The target is the ESAT-6-like protein from Nocardia farcinica.

Target sequence: MADPSDSLAAAPTELVAAAKAVRTLLDELSSGFQSLDADVESLIGSWKGRQGERFAAGYAEVRGGLSELLDAMRDTTVALDTSAEAYLGLEGANAAAIESVASSLDLPDVS

Starting antibody Fv, with heavy (HC) and light (LC) chains each numbered sequentially: VH: EVQLQQSGAELVKAGASVKLSCPASGLTSLVKYAHWVKQRPEQGLEWIGRIRLISEYPKFDPKFQGKATITADTSSNTAYLQLSSLTSEDTAVYYCARELKKLLVYWGQGTTLTVSS VL: DIQMTQSSSSFSVSLGDRVTITCKATEDVYGFLAWYQQKPGSAPRLLISGASTLQTGVPSRFSGSGSGKDYTLSITSLQTEDVATYYCQQYYNDKFTFGGGTKLEIK

Folding the sequences together gives this model.
Amino acid sequence: MADPSDSLAAAPTELVAAAKAVRTLLDELSSGFQSLDADVESLIGSWKGRQGERFAAGYAEVRGGLSELLDAMRDTTVALDTSAEAYLGLEGANAAAIESVASSLDLPDVS
Amino acid sequence: EVQLQQSGAELVKAGASVKLSCPASGLTSLVKYAHWVKQRPEQGLEWIGRIRLISEYPKFDPKFQGKATITADTSSNTAYLQLSSLTSEDTAVYYCARELKKLLVYWGQGTTLTVSS
Amino acid sequence: DIQMTQSSSSFSVSLGDRVTITCKATEDVYGFLAWYQQKPGSAPRLLISGASTLQTGVPSRFSGSGSGKDYTLSITSLQTEDVATYYCQQYYNDKFTFGGGTKLEIK
């Protein structure tokens, strides 16, 4: 049976690593997106007529979606950091609390 | 029902700082940004900036960078506007608003800031 | 930076008039334009989104039109409650720029 203390210790490390990975992706996507946006806006500015207007409207929707995606990824980094902090705080107190709950509940093992 | 109840009127001396608050209730998870808008007496509306509430990631109109700071507290569902180095140009009504699909749908009642010399 | 200009700061109007308020952007905003109404002492109220889509509860005498850089808000058969200041706002980018406003005043 896995030691609950071992499982909890591994989870905060993975959450911190995941948050760092998402931040790295955010930086790369934000930089690439700025470059893409500049090029597409230049194209839109020179593309006259109905087809250019249709493309610009479609691109504005795509740009809005990508901006929202980046913002949602920022939310995810906060959620990962918050979860890691909860696990770290819980680990200090949790070993004692888990043993206290386990001895008072007398629950059967699940395997 | 969505309600934005901004903090009360402020009278502050030039050179000081002030922090205005905008607690909200009744919002759904679709409302992810808070905005601040300035209106000087008998003048038009000026967009100050917005903040992504969860991540506290802000964007500002360049005119307000260095003047305004926007923060949020998700536990109390409150957005804040801090203004530094106040001058008479900062005397205005400040509105908070919450965005739905890039539109300023929910508005607070406004907070009057008066900067005295 | 996209700037929004409402060329008239005020109009003197009579009840029953047809009123047209204009808004011009320095760059194309491709219909990502909103109109707000603000009555004295009150917060602004969203009237129109997407240049022409009326919001729920807005009277049908209001309409919006335009494309590219040039947009209009029209009020047919002006009513007493329509006396207010009207603002356009672009939301094509994340800067949310307002126009200077156009105030309607009764003659």

Every structure and binding outcome here is a computed prediction, and none comes from an experiment.

Following HC Y33→R, the binder is predicted to hold the target far less tightly. This CDR-H1 tyrosine hydrogen bonds to target E68 and D71 and rests against D71. Arginine looks like a natural partner for those acids, yet the variant finds no convincing pose, so the cause is unclear.

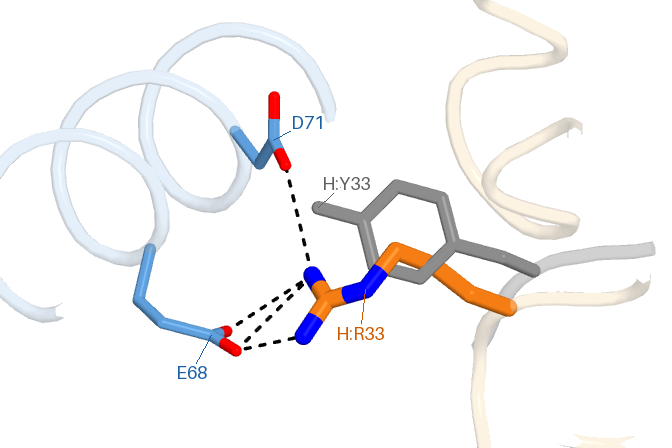
HC Y33→R beside target E68 and D71, with the old side chain in gray, the new one in orange and target residues in blue. Throughout, dashed lines are the polar contacts of just the one model drawn; the text counts only contacts that most of the models share.

If LC F32→W is engineered into the binder, the target should find it an essentially unchanged partner, according to the prediction. In CDR-L1, phenylalanine lies against target A60. Tryptophan keeps that contact, reaches E61 and hydrogen bonds to the backbone of A57. The larger ring fits, but the starting design remains the running best.

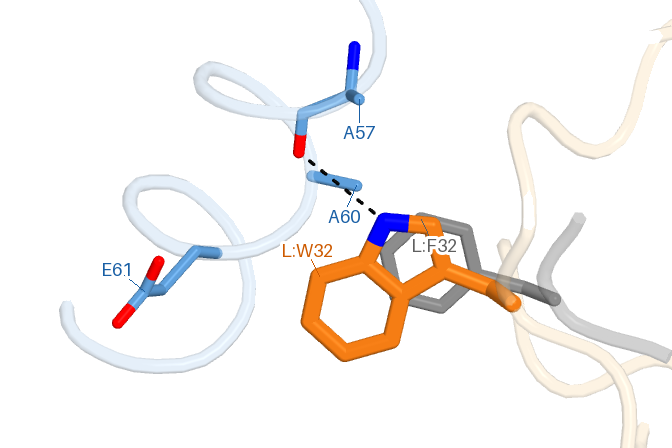
LC F32→W with target A57, A60 and E61.

The model suggests that LC N93→Y leaves affinity about where it was. The CDR-L3 asparagine only grazes target R63, and tyrosine merely brushes E41 and R63. Neither engages these charged residues firmly, and the mutation is not kept.

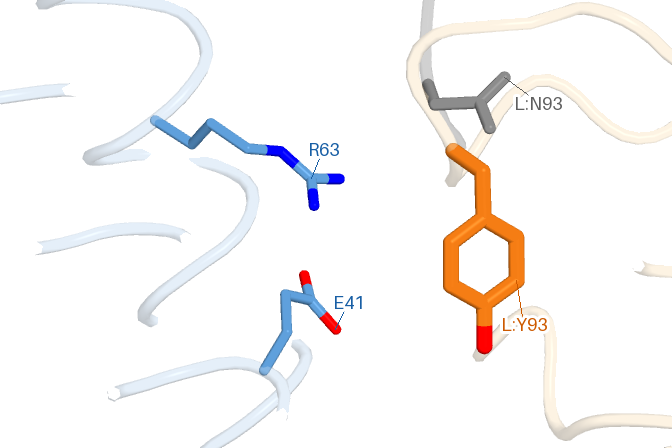
LC N93→Y with target E41 and R63.

With HC I54→L + HC P58→T + LC F32→W + LC N93→R, the binder is expected to bind more tightly, and this design becomes the running best. In CDR-H2, L54 covers target D75 and V78 as isoleucine did, while position 58 has no lasting contact either way. LC W32 again extends from target A60 to E61, and LC R93 forms a salt bridge with target E41. That charge pair is a plausible source of the gain, but the four mutations arrive together and none can be credited alone.

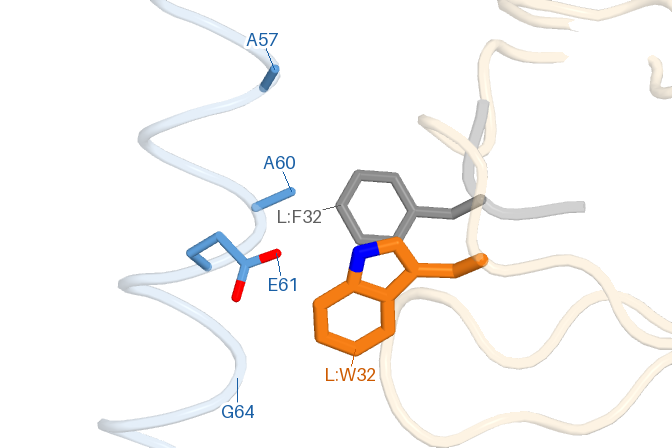
LC F32→W with target A57, A60, E61 and G64.

Adding HC L53→I gives the target a partner of much the same predicted affinity. Neither isomer makes steady contact with the target from this CDR-H2 position, so moving the side chain's branch probably matters little. Leucine stays.

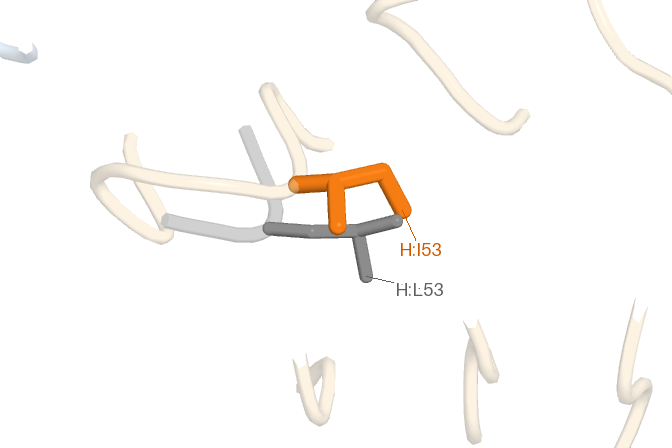
HC L53→I, with no target residue close enough to be drawn.

The model puts affinity after HC Y57→I level with the running best. Both side chains lean on target R74 from CDR-H2, suggesting that this contact does not need a ring. Nearby, HC R52 gains a salt bridge to target D71, while HC Y33 loses its hydrogen bond to E68 and its packing against D71. These shifts may cancel out, and tyrosine is retained.

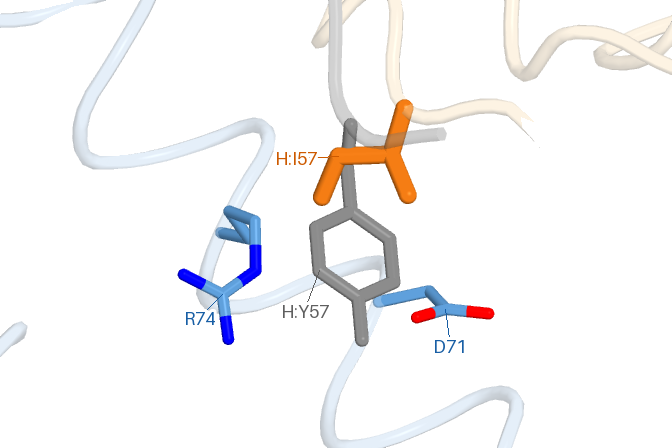
HC Y57→I with target D71 and R74.

Following HC S55→Y, predicted binding is much weaker. The small CDR-H2 serine sits against target R74, and with tyrosine in its place no reliable complex emerges. A bulky ring may simply lack room so close to the target's helix.

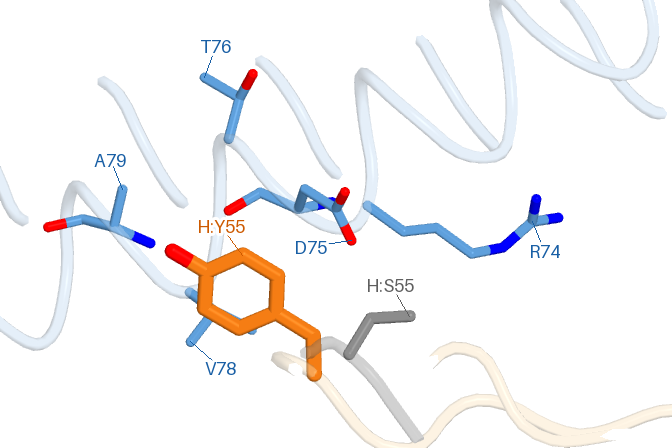
HC S55→Y laid onto the earlier design's pose, with target R74, D75, T76, V78 and A79.

If HC R52→Y is introduced, the target is expected to find the binder a far looser partner. This CDR-H2 arginine forms salt bridges with target E68 and D75 and lies along D71 and D75. The variant cannot be placed with confidence, probably because neutral tyrosine cannot replace a positive charge amid so many acids.

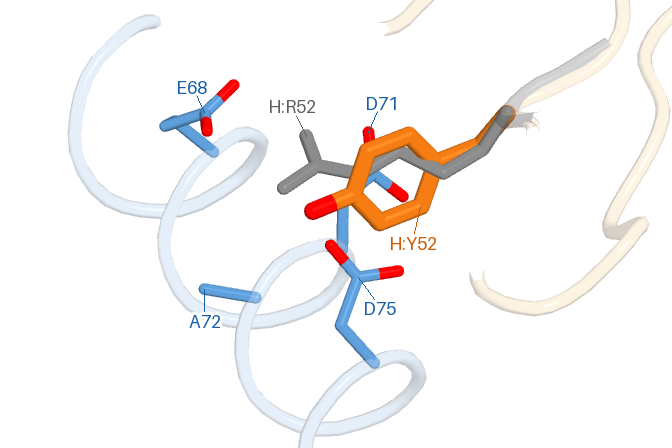
HC R52→Y laid onto the earlier design's pose, with target E68, D71, A72 and D75.

The model suggests that HC R52→K + HC S55→A + LC Y30→I + LC R93→D leaves affinity far lower than before. No dependable pose remains to inspect, but each mutation carries a risk. Lysine keeps the charge at HC 52 but may not span target E68 and D75, and alanine removes a hydroxyl beside target R74. Isoleucine replaces the CDR-L1 ring lying on target A56 and A57, while aspartate puts a negative charge where LC R93 paired with target E41. Their separate costs are unknown.

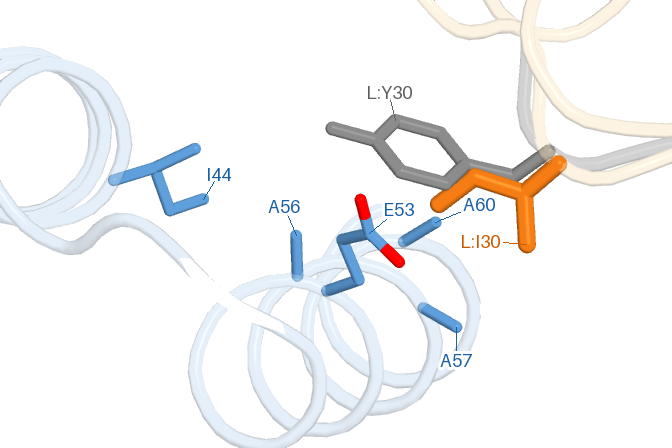
LC Y30→I laid onto the earlier design's pose, with target I44, E53, A56, A57 and A60.

After HC L54→R + HC Y57→N + LC W32→F + LC R93→K, the binder is predicted to bind less tightly. HC R54 still touches target D75 but gives up V78, and HC N57 stays against R74. LC F32 covers target A57 and A60 instead of A60 and E61. LC K93 keeps the salt bridge to target E41 but sits near the like-charged R63. HC Y33 also loses its packing on target D71, as LC Y30 does on A57. Thinner packing overall may explain the drop.

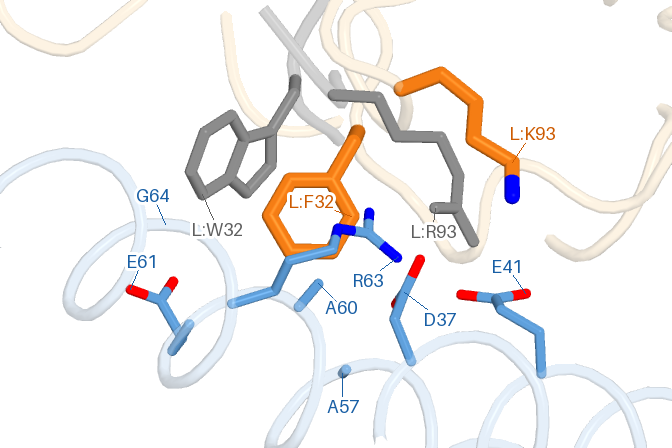
LC W32→F and LC R93→K with target D37, E41, A57, A60, E61, R63 and G64.

With HC S55→H, the target meets a looser partner in the model. Histidine presses on target D71 and D75 as well as serine's neighbor R74, but HC Y33 no longer packs against D71. Taken with the tyrosine result, this suggests that a ring here crowds the interface, even when it adds contacts.

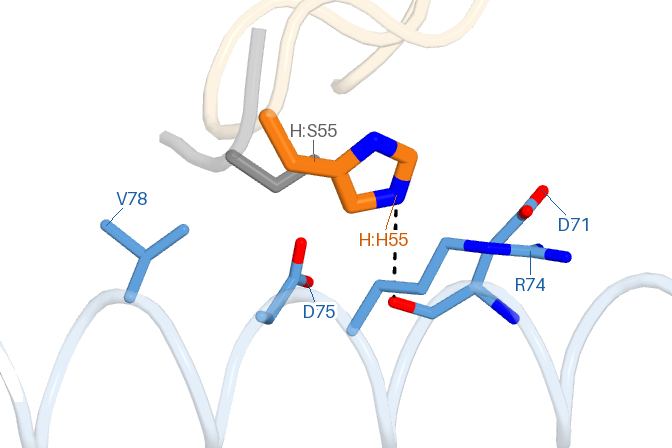
HC S55→H with target D71, R74, D75 and V78.

The model suggests that LC D94→E raises affinity, making this design the running best. Both acids hydrogen bond to target S67 from CDR-L3. Glutamate's extra length might allow a more relaxed geometry, but the contacts themselves do not explain the gain.

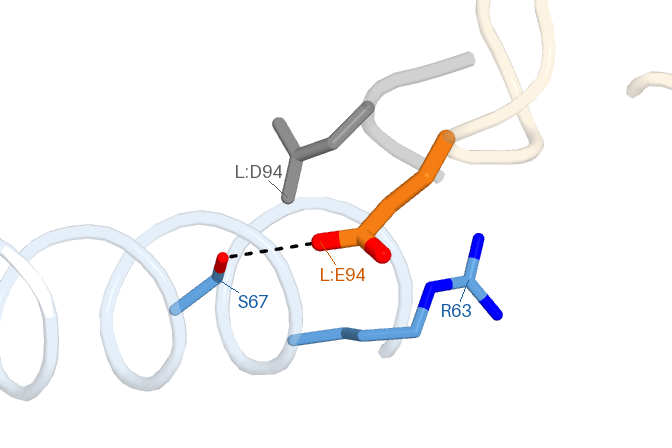
LC D94→E with target R63 and S67.

Following LC Y92→K, binding is expected to weaken. This CDR-L3 tyrosine rests on target A60 and makes a backbone hydrogen bond with R63, whereas lysine hardly reaches A60 and loses the bond. LC Y30 also lets go of target E53, and LC W32 loses its hydrogen bond to the A57 backbone. The ring seems to help seat the neighboring aromatics, so it stays.

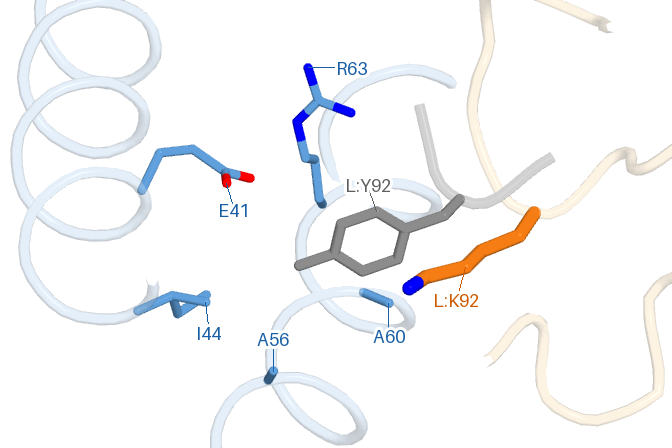
LC Y92→K with target E41, I44, A56, A60 and R63.

If HC Y33→R is engineered into the current running best, the target is predicted to find it an about equal partner. Arginine trades tyrosine's contacts with target E68 and D71 for a hydrogen bond to S67 and a salt bridge to D71. HC R50 also bonds to target S67, HC R52 pairs with D71, and LC R93 is no longer close to target R63. The mutation is not kept, but it fares far better than in the starting design, so its effect apparently depends on the surrounding sequence.

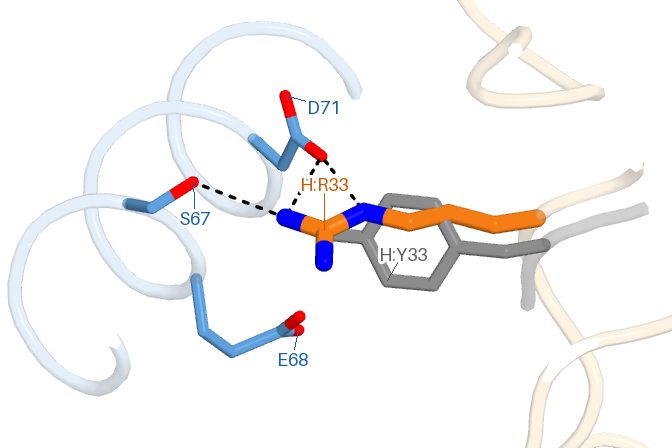
HC Y33→R with target S67, E68 and D71.

The model places affinity after LC K95→P higher than before, and this design takes over as the running best. Neither lysine nor proline keeps steady contact with the target. However, LC R93 gains a salt bridge to target D37 and now packs against E41. Proline restricts the backbone, so it may hold CDR-L3 in a shape that presents the arginine better.

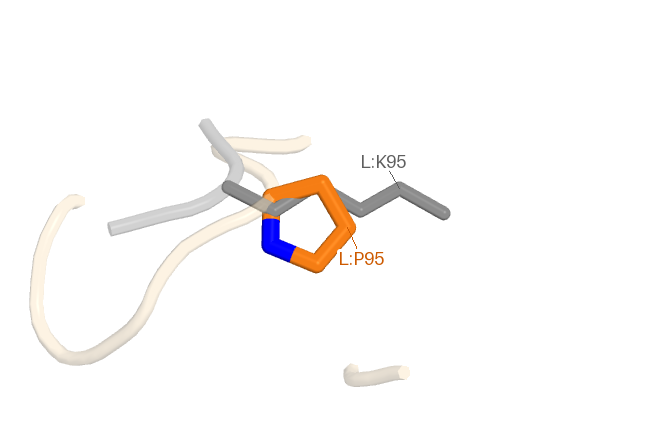
LC K95→P, with no target residue close enough to be drawn.

With HC R50→Y + HC R52→E + HC L54→A + LC Y30→V, the binder is predicted to bind far less tightly. No credible pose is found. The CDR-H2 mutations remove R50's salt bridge to target D71, reverse the charge facing E68 and D75, and shorten the leucine lying on D75. Valine replaces an LC ring that spans target I44, E53, A56 and A57. Charge repulsion is a likely contributor, though this design cannot separate the causes.

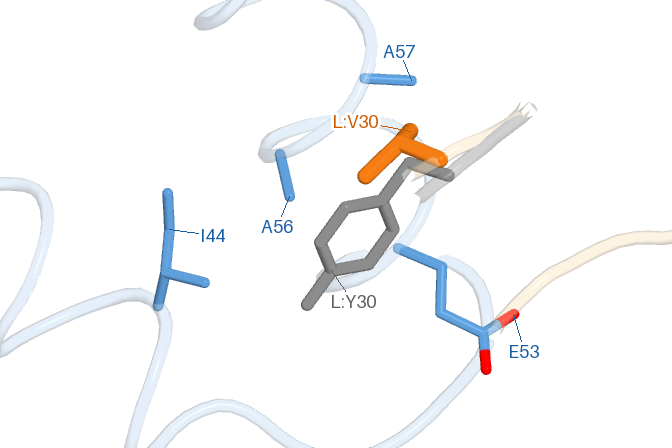
LC Y30→V laid onto the earlier design's pose, with target I44, E53, A56 and A57.

The best design overall carries HC I54→L + HC P58→T + LC F32→W + LC N93→R + LC D94→E + LC K95→P. It is predicted to bind far better than the start, with moderate confidence in the modelled interface.

Final sequence: VH: EVQLQQSGAELVKAGASVKLSCPASGLTSLVKYAHWVKQRPEQGLEWIGRIRLLSEYTKFDPKFQGKATITADTSSNTAYLQLSSLTSEDTAVYYCARELKKLLVYWGQGTTLTVSS VL: DIQMTQSSSSFSVSLGDRVTITCKATEDVYGWLAWYQQKPGSAPRLLISGASTLQTGVPSRFSGSGSGKDYTLSITSLQTEDVATYYCQQYYREPFTFGGGTKLEIK

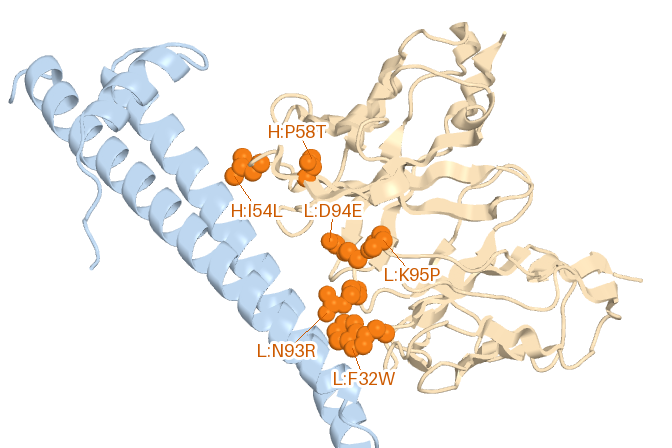
The final complex, with the target in pale blue, the binder in pale orange and side chains that differ from the start as orange spheres.

The predictions favor positive charge against the acidic patches on this target's helices. HC R52 and R50 meet target E68, D71 and D75, supported by hydrogen bonds from HC Y33, while LC R93 meets target D37 and E41. Between these patches, the alanine-rich surface at target A56, A57 and A60 suits the aromatic rings of LC Y30, W32 and Y92.

Near target R74 and D75, the favored arrangement is a small serine at HC 55 and a hydrophobic residue at HC 54, with either tyrosine or isoleucine at HC 57. In CDR-L3, glutamate at LC 94 and proline at LC 95 each improve predicted binding, although neither holds a steady target contact in the final model. The changes to avoid are replacing HC R52, putting a ring at HC 55, swapping LC Y92 for lysine and, on the less direct evidence of combined mutations, shrinking LC Y30 or facing the target's acids with more acids.